# Side-chain changes in a nanobody against Regulator

The target, Regulator: MARILIADDDPDYLDAFIGGMTALGHEVEGVLTGVEAVDRVGETSFDVVFLDVVMKGGGAISLLHEIRKTHPDLPIIVISGRTELIDSPVFREGMGFSQARIRKTASLSQMNSLVQSILG

The starting binder, a 115-residue nanobody (VHH): EVQLVESGGGLVQTGDSLRLSCAASGSNVNNDLMAWFRQAPGKQRELVASVLSDGSTRYADFAKVRFTISRDTAKQTVYLQMSSLRPEDTAVYYCAVFKDYRSYWGQGTQVTVSS

The two are predicted to dock like this:
């Protein structure tokens, strides 16, 4: 069981992710914006954060750096519906080459396996 | 598309049992995670129980002793057997399936437990 935050500006995606990961035994919270994500990370403890690459009000790279300033050990997984964007040299350089990332179309099983892998 | 229809709800007394059913149609869901959620008035929807494609199950703490989730793959149906019902179990019970990164939900079935 992990405590998960997901930030994505697609409310239908959030609902499916929250429902599915909750049904797998996790505690899951969703926010629609990067500002809310930063606020929630500062207010409560999470085991892992999922960040959508493209959100209104800020991209994943800037949010990643903002969270890392105050929570350097918090695992962050970057998600995208655009595989070529998160694999591009510019994006990889901005995030760090070892940054965990996954496609939004990945199955719940794949998402859960990644969470379990990160948490050890 | 997946369509889900819940049935089996009703008005019962404290201590009674009920069996809820959720029939899936439109697509085969045998390899998908299926779950029951419930929502009481003024509260957020909460997990009751889930069953994975391999048959393994998970339960919320309030459900672990009193409720049993099961799946009939031949009928594309998931069940929730509820025992020792209490007034705090009063809620609309929803069935869900999580397929291809999407969720599909039924319209819900009302369970009302009187004291």
């Amino acid at each position: 069981m992990a405590r998960i935050l997901i930030a994505d500006d697609d409310p239908d995606y959030l609902d499916a992710f929250i429902g599915g990961m909750t049904a797998l035994g996790h505690e899951v919270e969703g926010v629609l914006t990067g500002v809310e994500a930063v606020d929630r990370v500062g207010e409560t403890s999470f085991d892992v954060v999922f960040l959508d690459v493209v959100m209104k009000g800020g991209g994943a790279i800037s949010l990643l750096h903002e969270i890392r300033k105050t929570h350097p050990d918090l695992p962050i997984i970057v998600i995208s519906g655009r595989t070529e964007l998160i694999d591009s040299p510019v994006f990889r350089e901005g995030m760090g080459f070892s940054q965990a990332r996954i496609r939004k179309t990945a199955s719940l099983s794949q998402m859960n396996s990644l969470v379990q892998s990160i948490l050890g | 598309e997946v369509q889900l229809v819940e049935s089996g709800g009703g008005l019962v007394q404290t201590g009674d049992s009920l069996r809820l059913s959720c029939a899936a149609s439109g697509s085969n869901v045998n390899n998908d995670l299926m779950a029951w959620f419930r929502q009481a008035p003024g509260k957020q929807r909460e997990l009751v129980a889930s069953v994975l494609s391999d048959g393994s199950t998970r339960y919320a703490d309030f459900a672990k002793v009193r409720f049993t989730i099961s799946r009939d793959t031949a009928k594309q149906t998931v069940y929730l057997q509820m025992s020792s019902l209490r007034p705090e179990d009063t809620a609309v019970y929803y069935c869900a399936v999580f397929k291809d990164y999407r969720s599909y939900w039924g319209q819900g079935t009302q369970v009302t437990v009187s004291s």

The site comprised a helical stretch of the target from Y13 to L24, the adjoining G25, and a patch from K104 to L108. Binder L33, L47, S50, L52 and R58 gathered around target A23 and L24, while binder F37 and F98 met target G19. Binder Y101 rested on target T105, and binder S103 on target A16.

Numbering is sequential along each chain rather than by an antibody scheme, and all changes were in the binder. Every structure was modelled, and every verdict on binding is a prediction drawn from that model, not a measurement.

## Trial 1: Y101F

Y101F ranked worse than the starting design, the first reference. In CDR3, tyrosine had packed against target T105, and phenylalanine also reached target A106 and S107. The wider contact did not explain the loss, though the missing hydroxyl may have suited this polar loop.

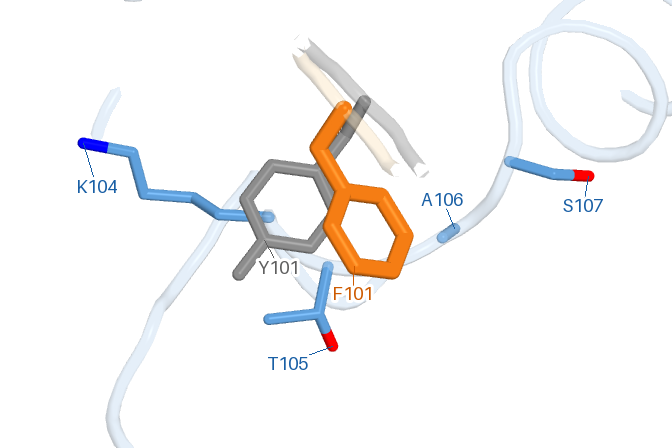
Y101F beside target K104 to S107, with the old side chain gray, the new one orange and target residues blue. Dashes in these pictures mark polar contacts in a single prediction; the text goes by what most predictions agree on, which may be fewer bonds.

## Trial 2: F98Q/Y101A

F98Q/Y101A came out far behind in the prediction. Binder F98 had covered target G19, G20 and L108, and with both CDR3 rings gone, no reliable pose emerged. Glycines leave a helix face open to a flat ring, so losing F98 was a plausible cause, but neither change was isolated.

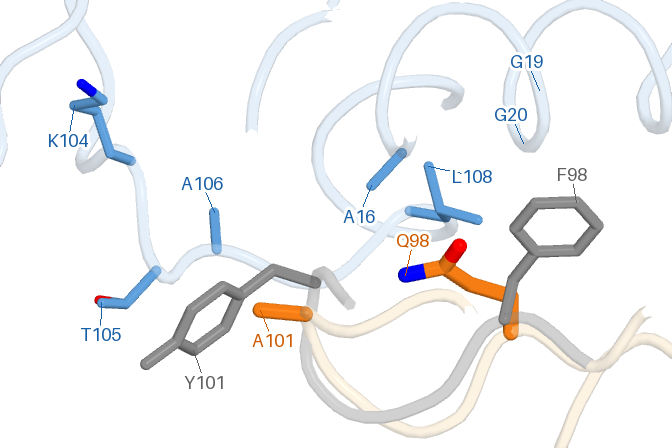
F98Q/Y101A laid onto the earlier pose, near target G19, G20, T105 and L108.

## Trial 3: S50P

S50P was computed to be unfavorable. This CDR2 serine had hydrogen-bonded to the backbone of target A23. Proline kept the packing there but had no donor for that bond. Binder F37, L52 and R58 also lost packing, and a new hydrogen bond from binder S103 to target D15 apparently did not compensate.

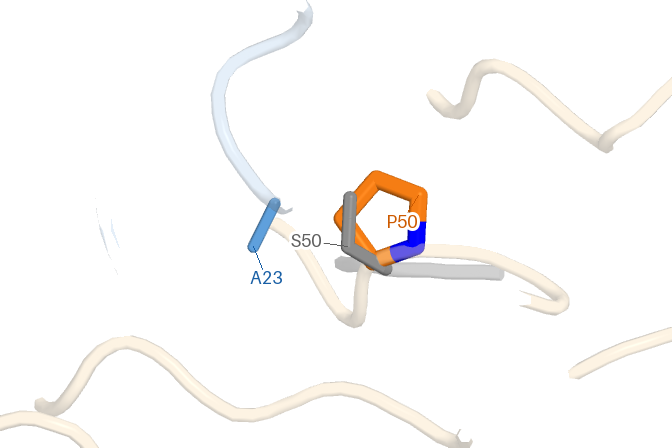
S50P beside target A23.

## Trial 4: L33I/S103Q

The pair L33I/S103Q ranked far worse. In CDR1, L33 had lain against target G20, A23 and L24, while S103 in CDR3 met target A16. The variant could not be placed with confidence, and either altered branching or the longer glutamine might have spoiled the fit.

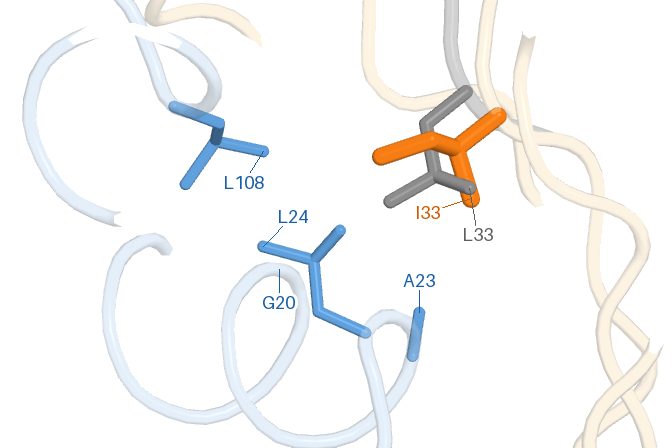
L33I among target G20, A23, L24 and L108.

## Trial 5: R58V/Y101Q

R58V/Y101Q came out ahead in the prediction and became the reference. In CDR2, valine gave up arginine's hydrogen bond to the backbone of target L24 and only grazed the helix end. Glutamine packed against target Y13 and T105 and hydrogen-bonded to the backbone of T105 and A106. A flexible amide suits exposed loop backbone, which may explain the gain, although the credit belongs to the pair.

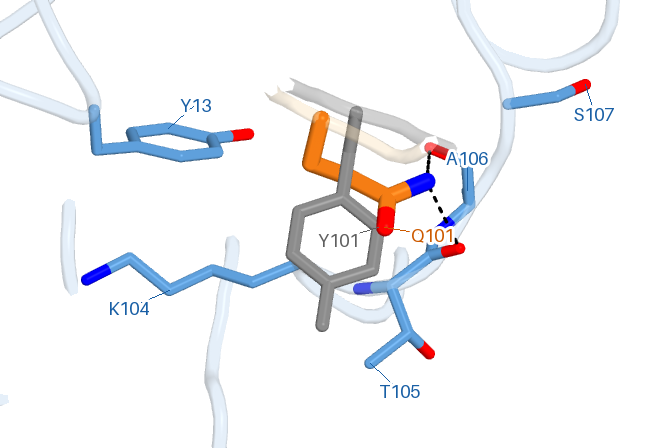
Y101Q beside target Y13, T105 and A106.

## Trial 6: L33Y/F98N

With L33Y/F98N, the design ranked far worse than the new reference. Both old residues had sat on the target helix. In a different pose, tyrosine met target E84, L85, S88 and V90, and asparagine hydrogen-bonded to the last two. The move suggested that the original fit had been lost.

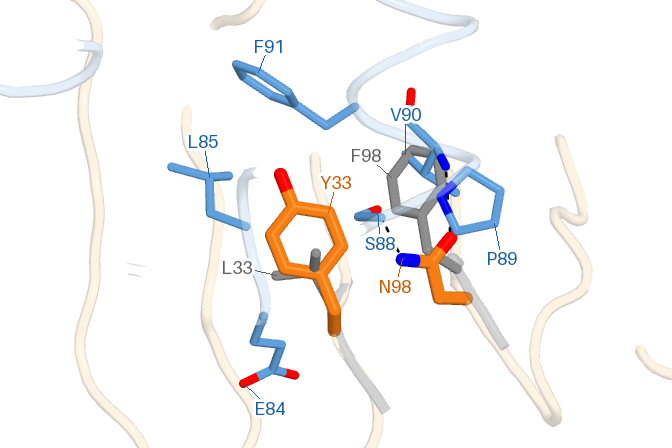
L33Y/F98N near target E84, L85, S88 and V90, with the old binder laid onto the new pose.

## Trial 7: F98K/Q101L

F98K/Q101L was computed to be strongly unfavorable, and its placement was uncertain. Lysine brought a charge where the ring had covered target G19, G20 and A23, while leucine lacked the amide for bonding to the target loop. Either could have been responsible.

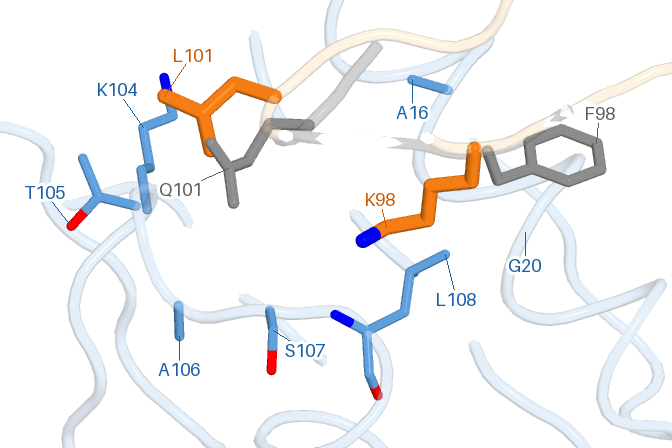
F98K/Q101L superimposed on the earlier pose, near target G20, T105, A106 and L108.

## Trial 8: S50I

S50I fell far behind in the prediction and yielded no dependable pose. The small serine bonded to target A23 became a branched hydrocarbon, which removed the hydroxyl and probably crowded the helix.

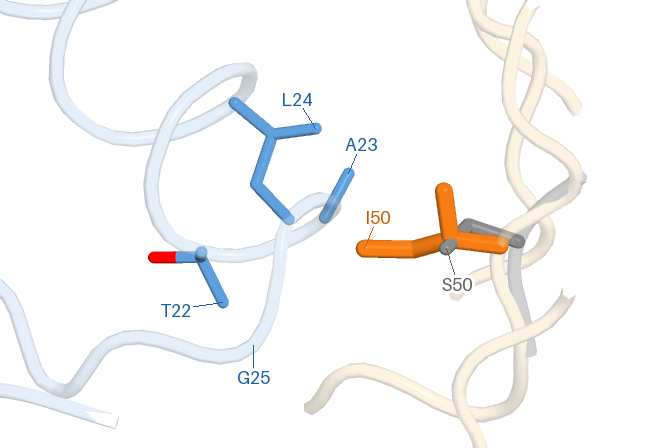
S50I laid onto the earlier pose, beside target T22 to G25.

## Trial 9: F98T

On its own, F98T ranked far worse. The binder shifted pose, trading the ring's contacts on target G19, G20 and A23 for packing on target P89 and a hydrogen bond to the backbone of target V90. This single change showed that F98 mattered, presumably because a small polar residue could not cover the same surface.

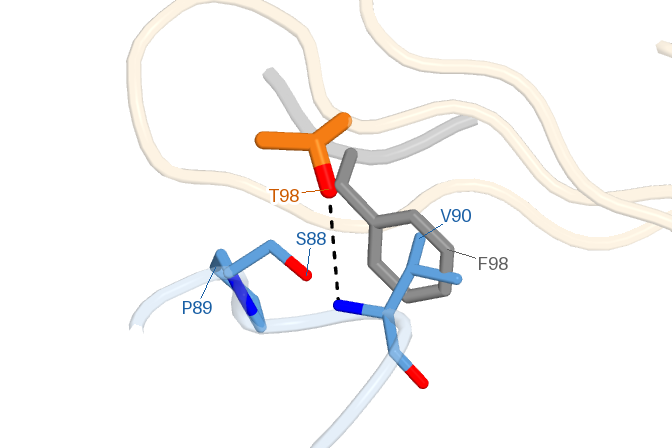
F98T near target S88, P89 and V90, with the old binder laid onto the new pose.

## Trial 10: L52V/F98N

L52V/F98N came out far behind in the prediction. Leucine in CDR2 had touched target L24, but in the altered pose valine met target E84 and asparagine met target P89 and V90. Given trial 9, losing the ring may have been enough.

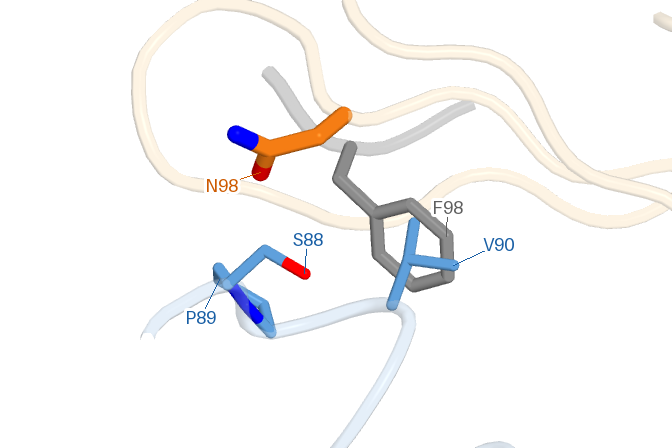
F98N near target S88, P89 and V90, with the old binder superimposed on the new pose.

## Trial 11: A35F

A35F was computed to be highly unfavorable. The CDR1 alanine had only brushed target A23, whereas phenylalanine lay against target L85, V90 and F91 in another pose. Most likely the original interface had no room for a ring there.

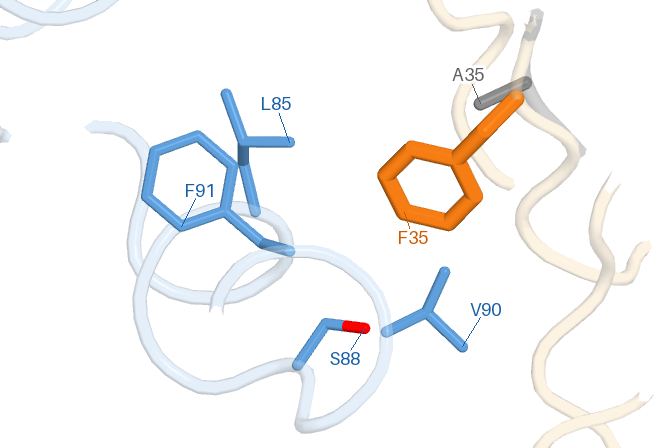
A35F near target L85, V90 and F91, with the old binder laid onto the new pose.

## Trial 12: S50I/V58T

S50I/V58T ranked far worse, with no trustworthy placement. As in trial 8, the hydroxyl that bonded to target A23 was gone. Putting threonine in place of the valine that skimmed target A23 to G25 did not rescue it.

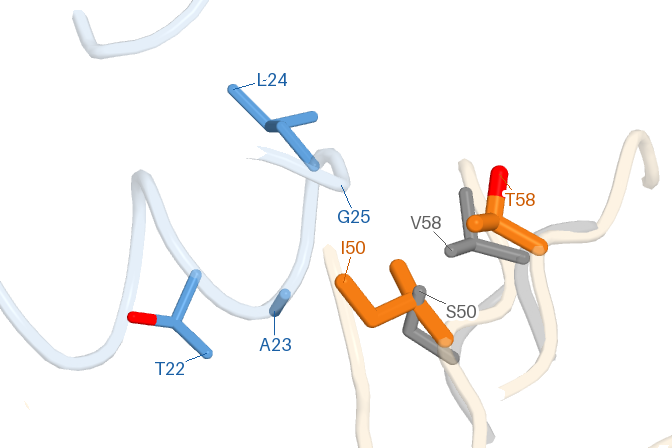
S50I/V58T overlaid on the earlier pose, beside target T22 to G25.

## Trial 13: S50G

The prediction put S50G far behind. Glycine held no stable contact where serine had bonded to target A23. Binder Q101 also lost its bond to target A106, although binder V58 gained packing on target L24. Since glycine adds no bulk, crowding alone could not explain this position, and serine's own contacts seemed to matter.

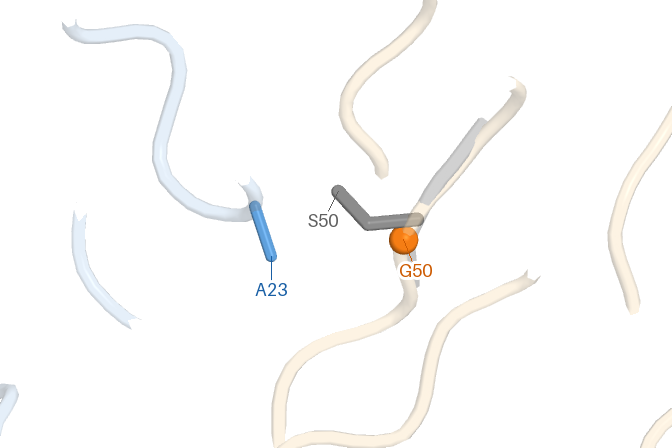
S50G beside target A23.

## Trial 14: L33W/Q101H

L33W/Q101H was computed to be very unfavorable, leaving the pose unresolved. Tryptophan may have been too large for leucine's place on target G20, A23 and L24, and histidine may have missed glutamine's bonds to target T105 and A106. The effects could not be separated.

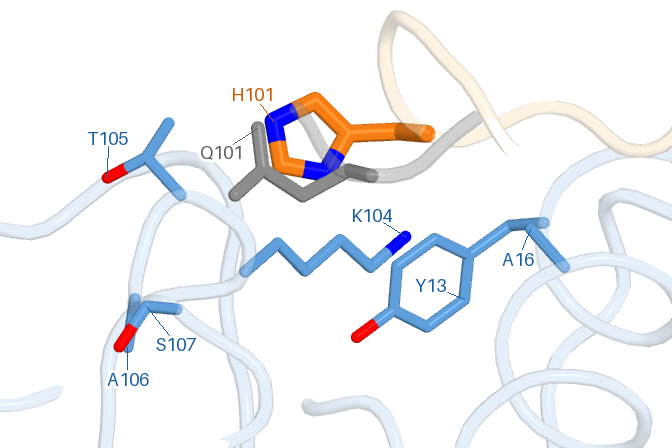
Q101H near target Y13, T105 and A106.

## Trial 15: L52S

L52S ranked better and joined R58V/Y101Q in the reference. Leucine had packed against target L24. Serine hardly reached it, but binder V58 now packed there. The smaller, polar residue perhaps let CDR2 settle more comfortably, although the same valine contact had not been enough in trial 13.

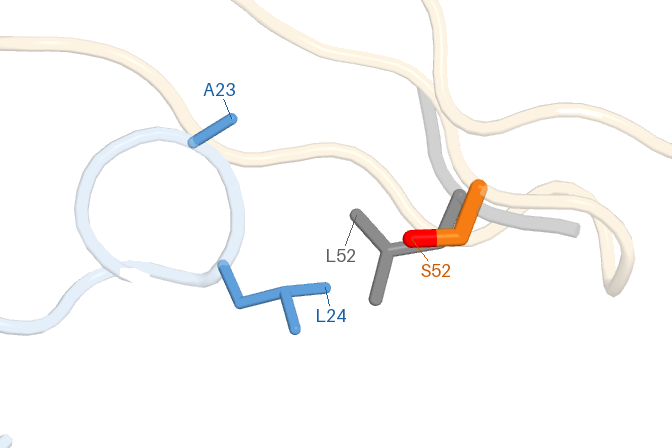
L52S beside target A23 and L24.

## Trial 16: L33I

L33I came out about level with the updated reference and was not kept. Isoleucine retained target L24 and exchanged target G20 and A23 for L108, apparently an even hydrophobic trade. That cast suspicion on S103Q in trial 4, though the background sequence differed.

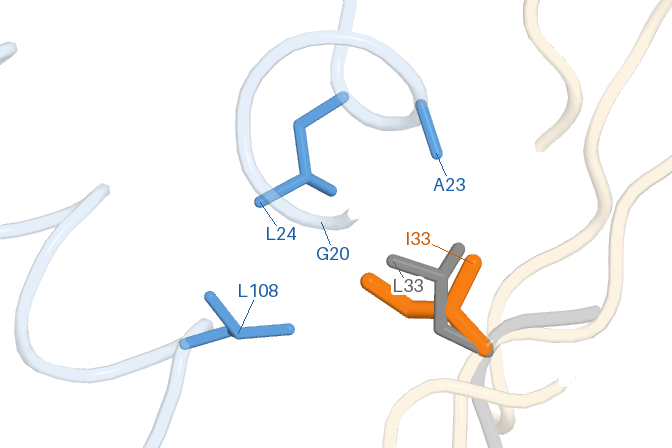
L33I with target G20, A23, L24 and L108.

## Trial 17: S50K/S52P

S50K/S52P ranked far worse and gave no convincing pose. A long, charged lysine replaced the serine bonded to target A23, while proline, replacing a light contact with target L24, may have strained CDR2. Earlier results made S50K suspect without clearing S52P.

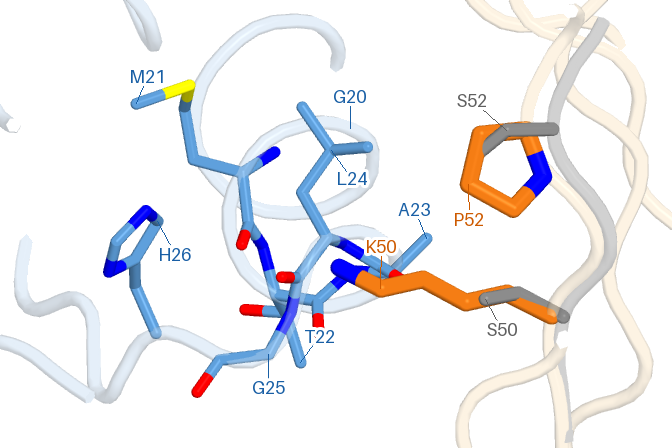
S50K/S52P laid onto the earlier pose, along target G20 to H26.

## Trial 18: L33S/S103V

L33S/S103V finished far behind in the prediction, without a reliable pose. Serine offered less nonpolar surface for target G20, A23 and L24. Binder S103 had by now both packed on target A16 and hydrogen-bonded to target D15, a bond valine's side chain could not make. Both losses may have contributed.

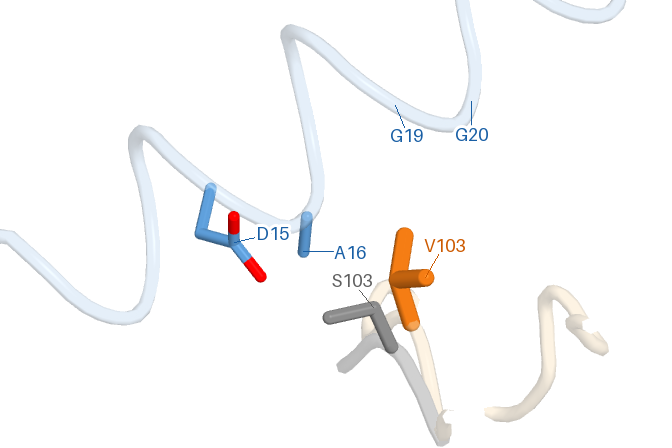
S103V superimposed on the earlier pose, near target D15 and A16.

## Trial 19: S50D/R102I

S50D/R102I was computed to be strongly unfavorable, and the binder's position was uncertain. Charged aspartate could not donate a hydrogen bond to target A23 as serine could. Binder R102 in CDR3 had only grazed target A16, but an effect on the loop's shape could not be excluded.

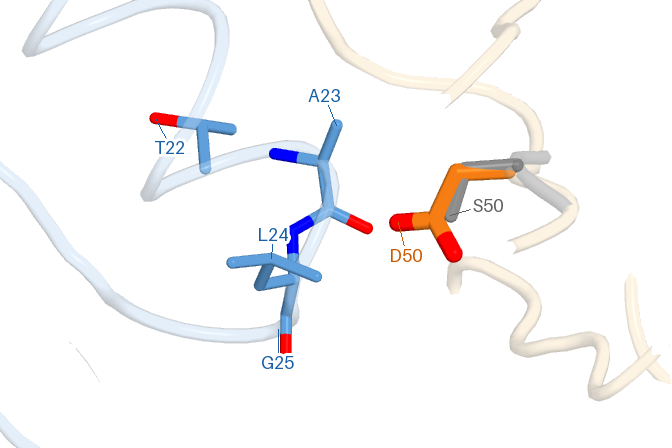
S50D laid onto the earlier pose, beside target T22 to G25.

## The final design and what the target wants

The best design carried L52S/R58V/Y101Q and ranked better than the start, with a confidently predicted interface: EVQLVESGGGLVQTGDSLRLSCAASGSNVNNDLMAWFRQAPGKQRELVASVSSDGSTVYADFAKVRFTISRDTAKQTVYLQMSSLRPEDTAVYYCAVFKDQRSYWGQGTQVTVSS

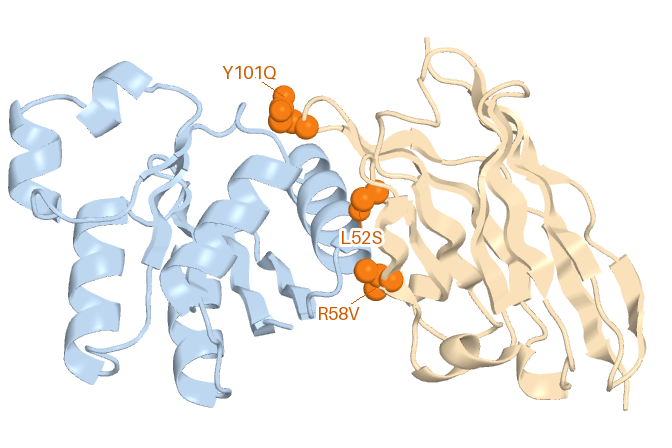
The final complex, with the target pale blue, the binder pale orange and the L52S/R58V/Y101Q side chains as orange spheres.

The predictions favored nonpolar cover for the target helix from G19 to L24, supplied by the binder's F98 ring, L47, and leucine or isoleucine at 33. They also favored binder S50, small and able to bond to the backbone of target A23, over every replacement tried.

Around that core, the preferred binder had Q101 bonding to the backbone of target T105 and A106, S103 bonding to target D15, and a small S52 with V58 beside target L24. The support for V58 and Q101 came from a joint change.

The predictions argued against polar or charged replacements for binder F98, any loss of S50, and a bulky ring at 35. Aromatics or serine at 33 also looked risky, though they were tried only in pairs. New contacts with target E84 to F91 never made up for leaving the original helix.